Engineer: The target is a CZB domain-containing protein from an unclassified Campylobacter.

Target sequence: MSDHHSCRLGKWYQGDGREIFGSNEIFKQLDKPHSKVHKLINDSLAIDSDESLIAQNFQKAEEASQTLFSLFDRMLEERLHRLN

Starting minibinder: MSERRELLRELRRAFEARGLDPESELLLARYEFFFDNYDKIREIARGSSSSELRSRLQQLDQRDEEIIKAMREIVEAVEA

Backbone model:
């Protein structure tokens, strides 16, 4: 069960992203919502007949994705403030 | 479908040719993450008669088209 190593975002997180942002506290917060999206969608693959639970998982995955993108925006904003 | 992936590859090449900066790298990661999740959600919901799941797919289709349009505009701007 290779979780998010094959994902482009996961490769960035372990490579170039870590080199550029690795000491930023916001960067450390990215992993939890990132893995949560993967987990919720993968869990939904195992659900056979409970469409209400699938829909709940999709909504929770969308919320986690919005959290992840909000953290990206804050991390970039902090970098831009340092440049100016 | 495959147009989305091809467009993403084209955008990456354009950014790499001009010097990949952190903002561009995060933008590529965001679009690829969305497309990967969209493909999985569509596959899971395939064959469902649930109106709730169909409604969520319609919302994803609209967001997918908005992202494709944004990517195309960026590629054109970078390659001009």
């Amino acid at each position: 069960m290779s979780d998010h190593h094959s994902c482009r975002l996961g490769k960035w997180y372990q490579g170039d992203g870590r080199e550029i942002f690795g000491s930023n506290e916001i960067f450390k917060q990215l992993d939890k919502p990132h893995s949560k999206v993967h987990k919720l969608i993968n869990d939904s693959l195992a659900i056979d007949s409970d469409e209400s639970l699938i829909a709940q998982n999709f909504q929770k995955a969308e919320e986690a994705s919005q959290t992840l993108f909000s953290l990206f925006d804050r991390m970039l904003e902090e970098r831009l403030h340092r440049l100016n | 479908m495959s147009e989305r992936r091809e467009l993403l590859r084209e955008l990456r090449r354009a950014f790499e040719a001009r010097g990949l900066d952190p903002e561009s790298e995060l933008l590529l990661a965001r679009y690829e993450f969305f497309f990967d999740n969209y493909d999985k959600i569509r596959e899971i919901a395939r064959g469902s008669s649930s109106s709730e799941l169909r409604s969520r797919l319609q919302q994803l289709d609209q967001r997918d088209e908005e992202i494709i349009k944004a990517m195309r505009e960026i590629v054109e701007a970078v390659e001009a």

Analyst: Every structure and every effect on binding here is computed, a judgment from the modelled interface rather than a measurement.

Engineer: Are the binder mutations E to A at position 25, S to K at 50 and E to L at 52 predicted to disrupt association?

Analyst: Yes, severely. In the starting design, our baseline, E25 rests on the target's W12 near the like-charged D16, while S50 and E52 touch its E51 and A55. The variant has no reliable pose, so no single mutation can be blamed.

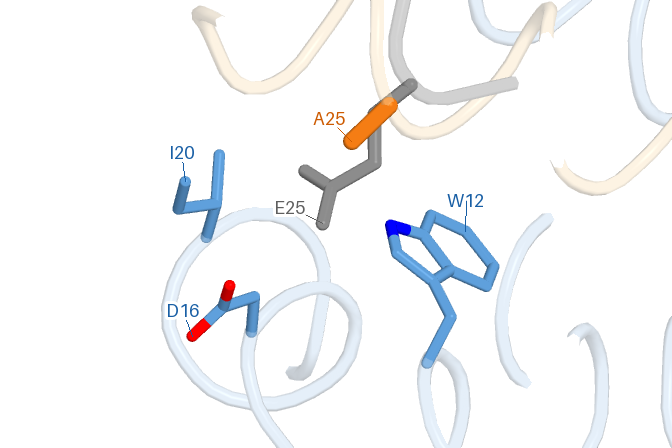
E to A at position 25 near target W12, D16 and I20, with the old side chain gray, the new one orange and target residues blue. Throughout, dashed lines are the polar contacts of just the one model drawn; only those that persist from model to model count as bonds in the text.

Engineer: Say what E to L at position 23, F to Y at 33 and S to N at 48 do to the modelled interaction.

Analyst: They loosen it greatly, leaving the binder's placement uncertain. In the baseline, E23 meets the target's L76, S48 hydrogen-bonds to its E51, and F33 nestles among its L9, H34, V37, H38, L68 and F69. An added hydroxyl might fit that pocket poorly, but it isn't tested alone.

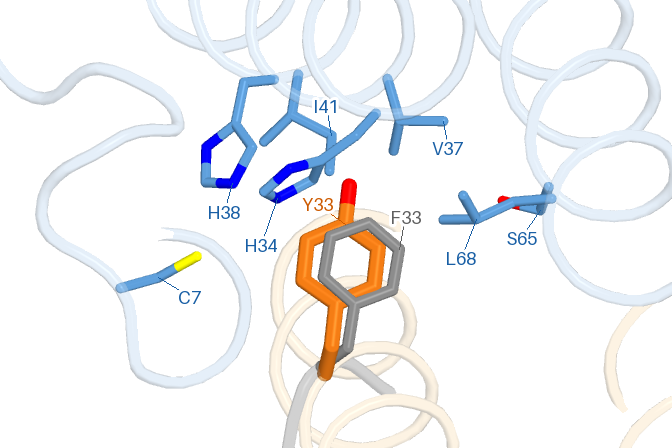
F to Y at position 33, with target H34, V37, H38 and L68.

Engineer: What is the expected affinity change for L to A at position 26 with S to P at 48?

Analyst: A decrease, with no dependable pose. Binder L26 covers the target's W12, F72 and L76, and alanine offers less surface. Proline lacks serine's hydroxyl for bonding to target E51 and stiffens the loop. Either could matter.

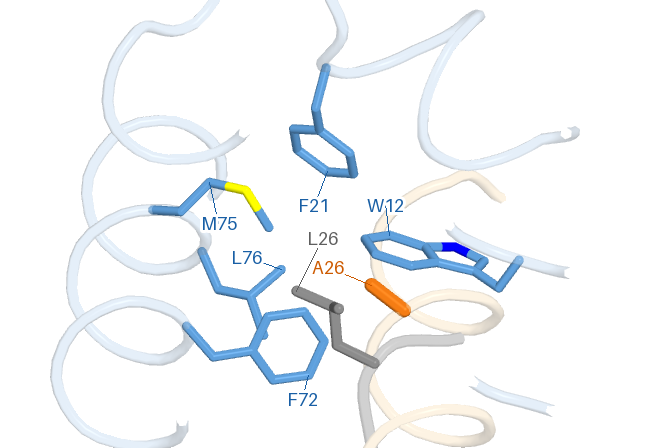
L to A at position 26, with target W12, F72 and L76.

Engineer: True or false: R to A at position 56 would cost the binder some predicted binding.

Analyst: False; it gains a great deal and becomes the baseline. R56 hydrogen-bonds to the target's Q59, whereas alanine sits against its A55. Binder E52 and R63 gain hydrogen bonds to target S52 and S65, though F33 loses touch with target F69. Removing the long side chain probably lets the third helix settle better.

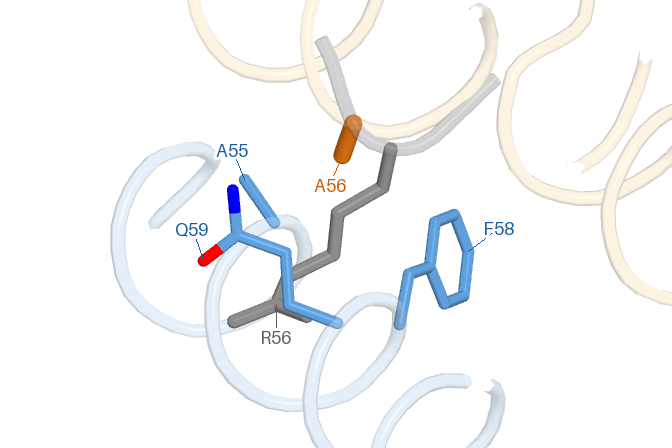
R to A at position 56, the old binder laid onto the new pose, with target A55, F58 and Q59.

Engineer: Do N to T at position 37 and A to S at 56 disrupt the modelled association?

Analyst: Yes, badly. Threonine keeps asparagine's contact with target I41, but serine gives up target A55 and only grazes F58. Binder R63 also loses its bond to target S65. Position 56 may prefer a small nonpolar group, though threonine could share the blame.

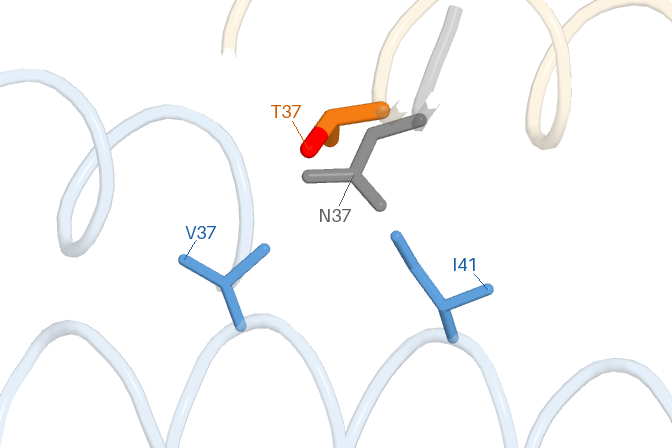
N to T at position 37, with target V37 and I41.

Engineer: What do R to W at position 30, S to D at 48 and R to K at 63 do to the predicted interaction?

Analyst: They weaken it sharply, and no credible pose emerges. Binder R30 lies across the target's F69 and F72 and forms a salt bridge with D73, which tryptophan cannot do. Aspartate at 48 would face the target's negative E51. Lysine might keep R63's salt bridge to target E62, but has fewer ways to hydrogen-bond. Each is a possible cause.

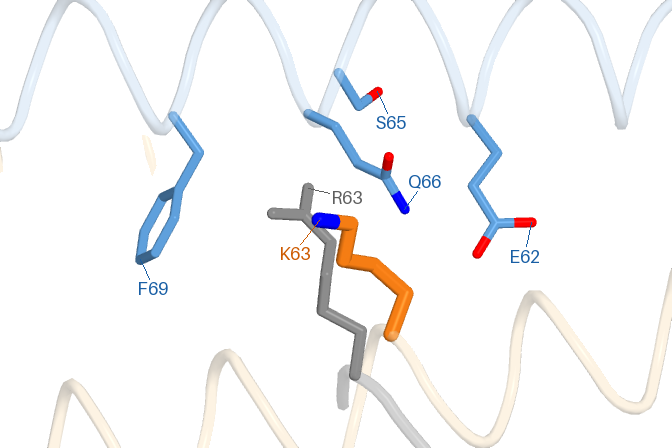
R to K at position 63, with target E62, S65 and Q66.

Engineer: What affinity change is expected from N to Y at position 37 alone?

Analyst: A large decrease. Where asparagine touches only the target's I41, tyrosine also reaches V37, A61 and S65 and hydrogen-bonds to E62. However, binder A29 leaves target L9, and binder E52 leaves target S52. The ring's own contacts don't explain the drop; perhaps these surroundings accommodate it only at a cost elsewhere.

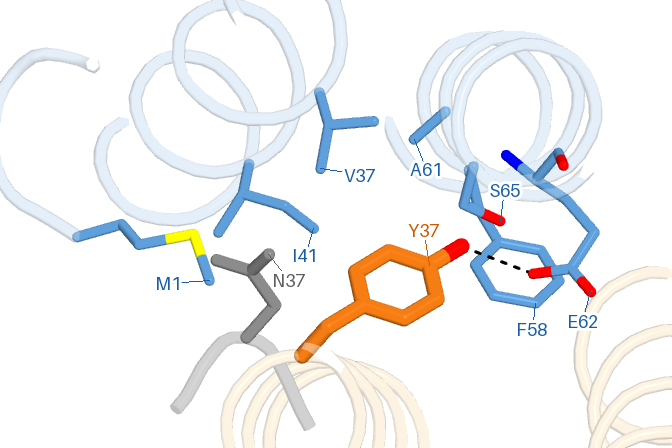
N to Y at position 37, with target V37, I41, A61, E62 and S65.

Engineer: True or false: R to Q at position 12, F to Y at 33, N to D at 37 and R to E at 63 would cost predicted binding.

Analyst: True, much is lost, and the pose shifts. Q12 removes a like-charge encounter with target R8, Y33 hydrogen-bonds to target S65, and D37 bonds to target H34 and H38. But E63 replaces a salt bridge to target E62 with likely repulsion, and hydrophobic contacts with the target's L9 and F72 are lost at binder positions 29 and 26. Those costs may outweigh the new bonds.

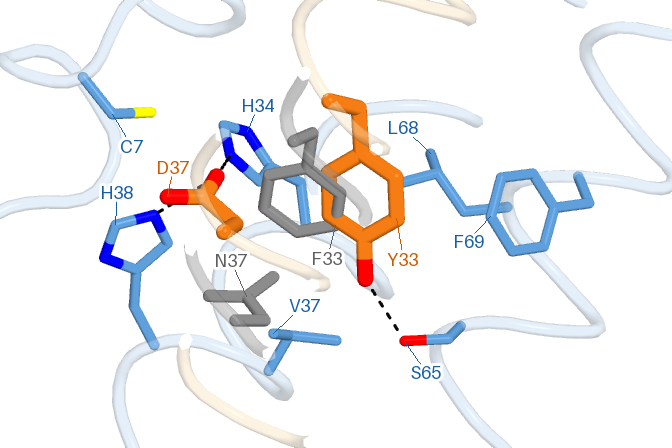
F to Y at position 33 and N to D at 37, with target H34, H38 and S65.

Engineer: Is F to E at position 33 predicted to disrupt association?

Analyst: Yes, strongly. Phenylalanine fills the target's pocket around H34 and H38, while glutamate here only brushes its R8 and L9. The binder shifts, losing contact with target L76 and the salt bridge to D73. The likely cost is an emptied pocket with nothing to compensate.

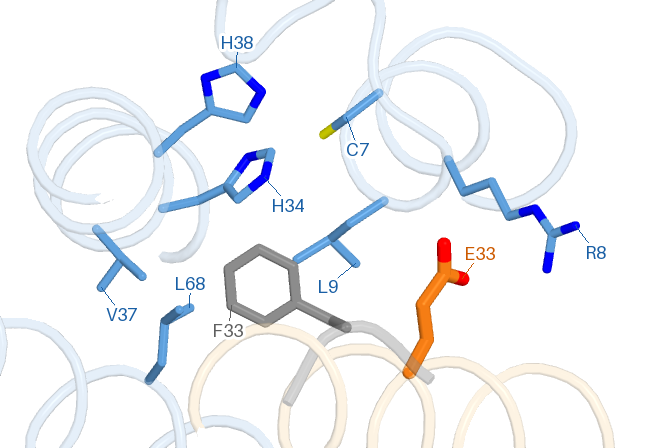
F to E at position 33, with target R8, L9, H34 and H38.

Engineer: Say how E to Y at position 23, R to K at 30, S to N at 48 and L to Q at 53 affect the modelled interaction.

Analyst: They loosen it considerably. K30 preserves arginine's contacts, but Y23 gives up a salt bridge to target R79, and N48 loses the hydrogen bond to target E51. Polar Q53 still touches the target's A55 and F58 but leaves I54. These losses are plausible causes, though none is isolated.

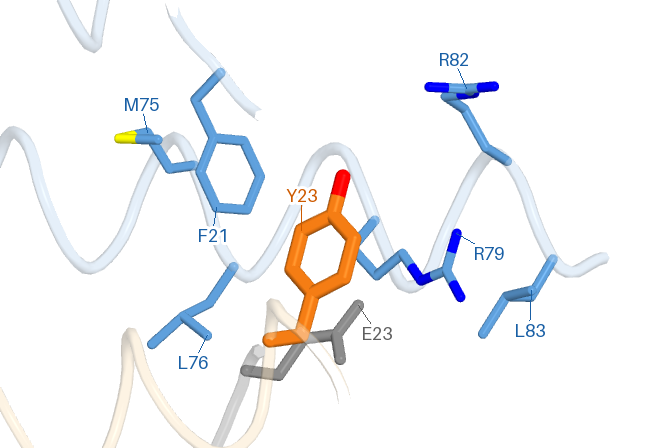
E to Y at position 23, with target F21, L76 and R79.

Engineer: What is the expected affinity change for L to T at position 27, I to A at 41 and S to D at 50?

Analyst: An increase, so all three enter the baseline. Position 27 loses only a faint contact with target L76. Binder A41 keeps the target's F58 but releases its I41, while binder N37 and I44 gain target V37 and I54. Less bulk at 41 may allow a closer fit, but the credit is shared, and D50 sits beside the like-charged target E51.

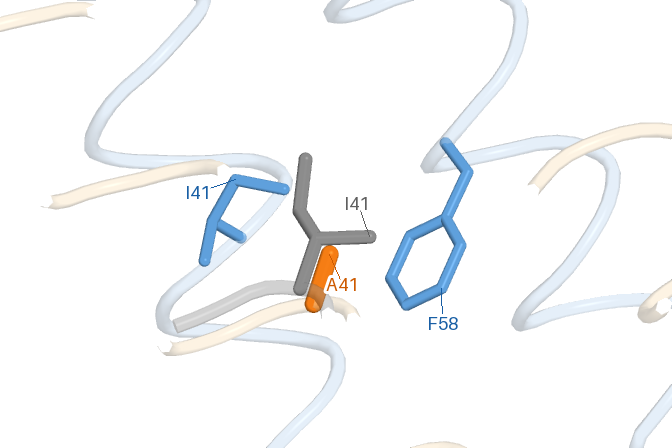
I to A at position 41, with target I41 and F58.

Engineer: True or false: on this baseline, F to E at position 33 would cost predicted binding.

Analyst: True, and heavily. Phenylalanine still occupies the pocket lined by the target's L9, H34, V37, H38 and L68. With glutamate there is no trustworthy pose, so the latest mutations evidently don't make up for losing the ring.

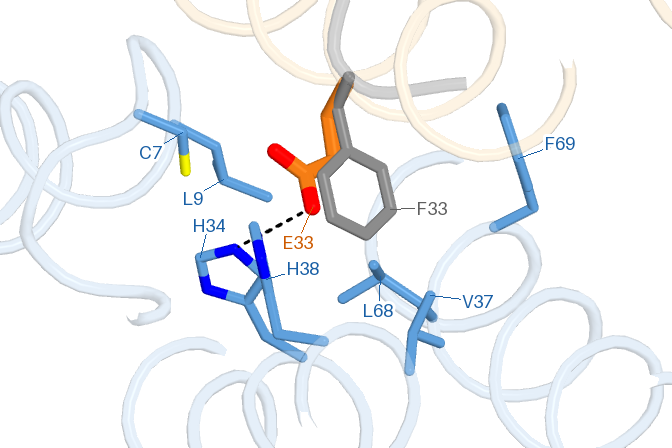
F to E at position 33, with target L9, H34, H38 and L68.

Engineer: Do L to A at position 26, R to K at 30, F to E at 33 and N to Y at 37 together disrupt the modelled association?

Analyst: No, they promote it and form the new baseline. E33 now hydrogen-bonds to the target's H34 and H38. Y37 extends from target V37 and I41 to M1, A61 and S65, and bonds to E62. A26 trades target F72 for F21, and K30 keeps the salt bridge to target D73.

The mutations at 33 and 37 each hurt alone, so context matters. Tyrosine may replace the lost aromatic packing while glutamate makes room and engages the histidines. The smaller residues at 26 and 41 could also help.

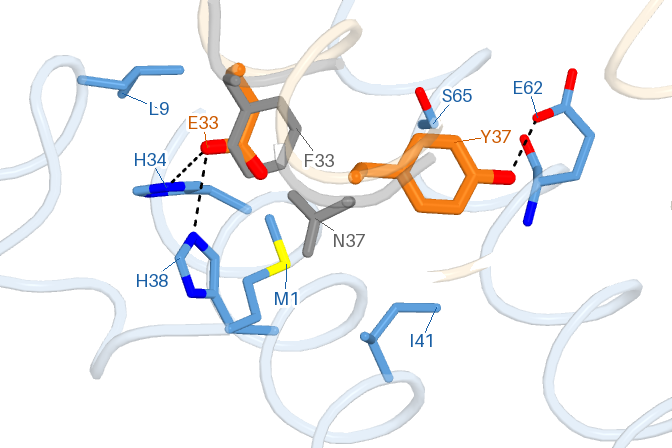
F to E at position 33 and N to Y at 37, with target H34, H38, I41 and E62.

Engineer: What do A to I at position 29 and K to A at 40 do to the predicted interaction?

Analyst: They tighten it, and both join the baseline. Isoleucine keeps alanine's contacts with the target's L9 and W12 and adds R8, while position 40 touches target M1 either way. Binder P22 also gains target F21. Fuller hydrophobic packing at 29 is a reasonable explanation, though shedding the lysine may contribute.

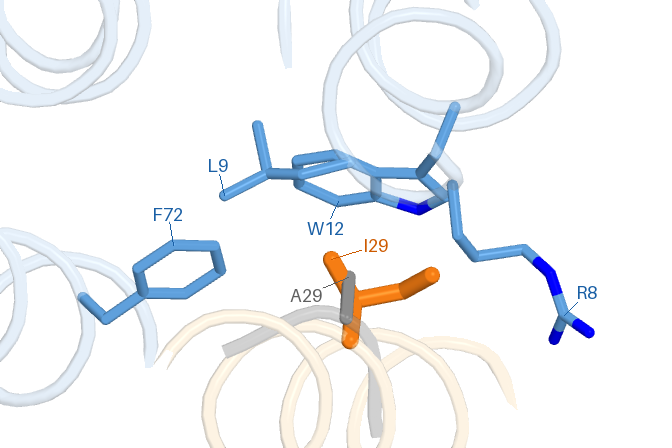
A to I at position 29, with target R8, L9 and W12.

Engineer: What affinity change is expected for L to V at position 53 with Q to R at 62?

Analyst: None to speak of, so the baseline stays. Valine keeps the target's I54 and A55 and trades F58 for E51, while binder A45 picks up F58, perhaps compensating. Binder position 62 has no stable contact either way.

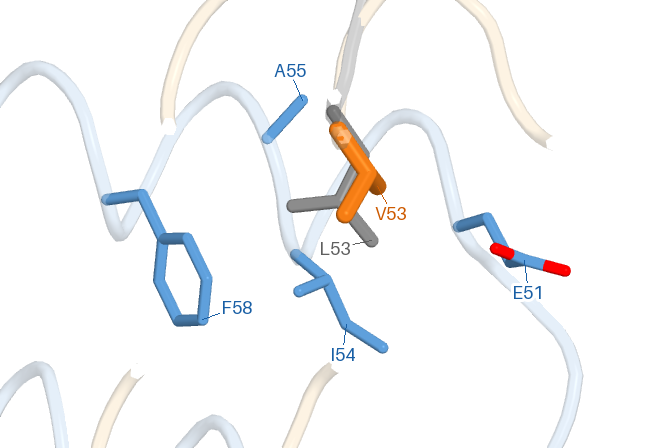
L to V at position 53, with target E51, I54, A55 and F58.

Engineer: True or false: S to R at position 49 would cost predicted binding.

Analyst: False; binding is retained at about the same level, and the baseline stands. Neither side chain at this loop position holds on to the target, which probably explains the tolerance.

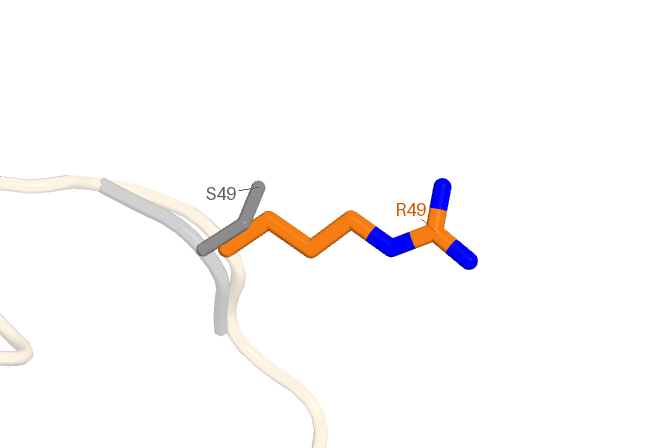
S to R at position 49, with no target residue close enough to draw.

Engineer: Are I to R at position 29, E to Q at 52, Q to Y at 59 and R to F at 63 predicted to disrupt association?

Analyst: Yes, drastically, with no reliable pose. Arginine at 29 would bring positive charge to the target's L9 and W12, beside its R8. Phenylalanine at 63 cannot reproduce the salt bridge to target E62 or the side-chain bonding to S65. Those seem likelier causes than altering E52, which bonds to target S52, or the binder's lightly engaged Q59.

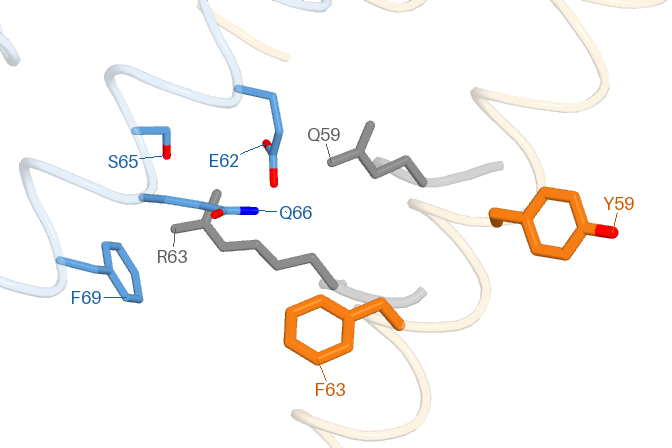
R to F at position 63 and Q to Y at 59, the variant laid onto the earlier design's pose, with target E62, S65 and Q66.

Engineer: Say what S to R at position 49, E to R at 65 and I to V at 67 do to the modelled interaction.

Analyst: Nothing notable; it holds, and the baseline is unchanged. R49 only skims target E51, binder position 65 stays out of steady contact, and valine meets target F69 as isoleucine does.

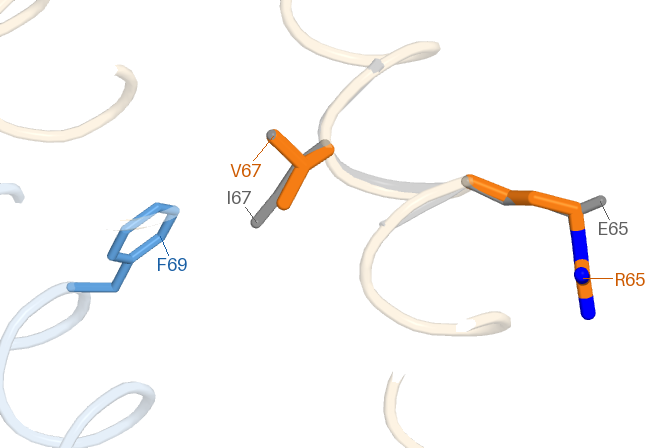
I to V at position 67 and E to R at 65, with target F69.

Engineer: What is the expected affinity change for E to G at position 52 with E to P at 66?

Analyst: A large decrease. G52 loses the hydrogen bond to target S52 and just grazes A55. Position 66 has no lasting contact before or after, but proline and glycine both tend to destabilize helices, so the binder's third helix may suffer.

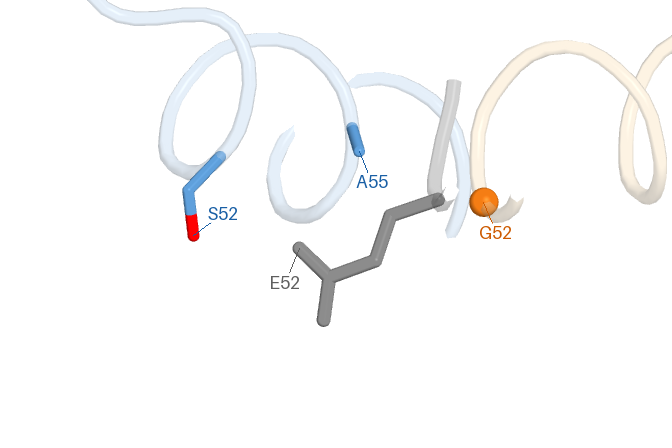
E to G at position 52, with target S52 and A55.

Engineer: Which design comes out best, and what does this target want?

Analyst: The variant that adds I29 and A40 is best, with a confidently modelled interface and far better predicted binding than the start.

Its sequence: MSERRELLRELRRAFEARGLDPESEATLIKYEEFFDYYDAAREIARGSSDSELRSALQQLDQRDEEIIKAMREIVEAVEA

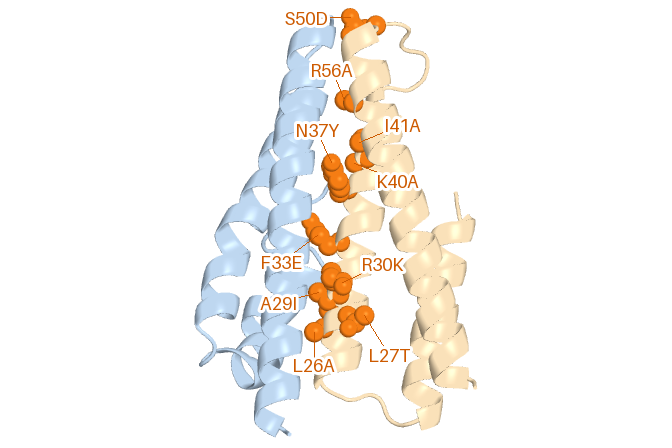
The final complex, target pale blue and binder pale orange, with side chains that differ from the start as orange spheres.

Analyst: The predictions favor a second helix with hydrophobic I29 against the target's L9 and W12, acidic E23 facing its R79, and a positive residue at 30 facing its D73. At the center they favor E33 bonding to the target's histidines and Y37 reaching its E62, as a combination accompanied by alanines at 26 and 41.

Around the target's A55 and F58, they favor hydrophobic side chains at binder positions 44 and 53 and a small alanine at 56, the clearest single gain. The best design also keeps S48, E52 and R63 as polar partners for target E51, S52, E62 and S65. Binder positions 49, 62 and 65 appear to tolerate arginine.

The predictions argue against introducing E33 or Y37 alone. On evidence from combined mutations, they also discourage replacing S48 or R63, placing a positive charge at 29, and putting glycine or proline in the third helix.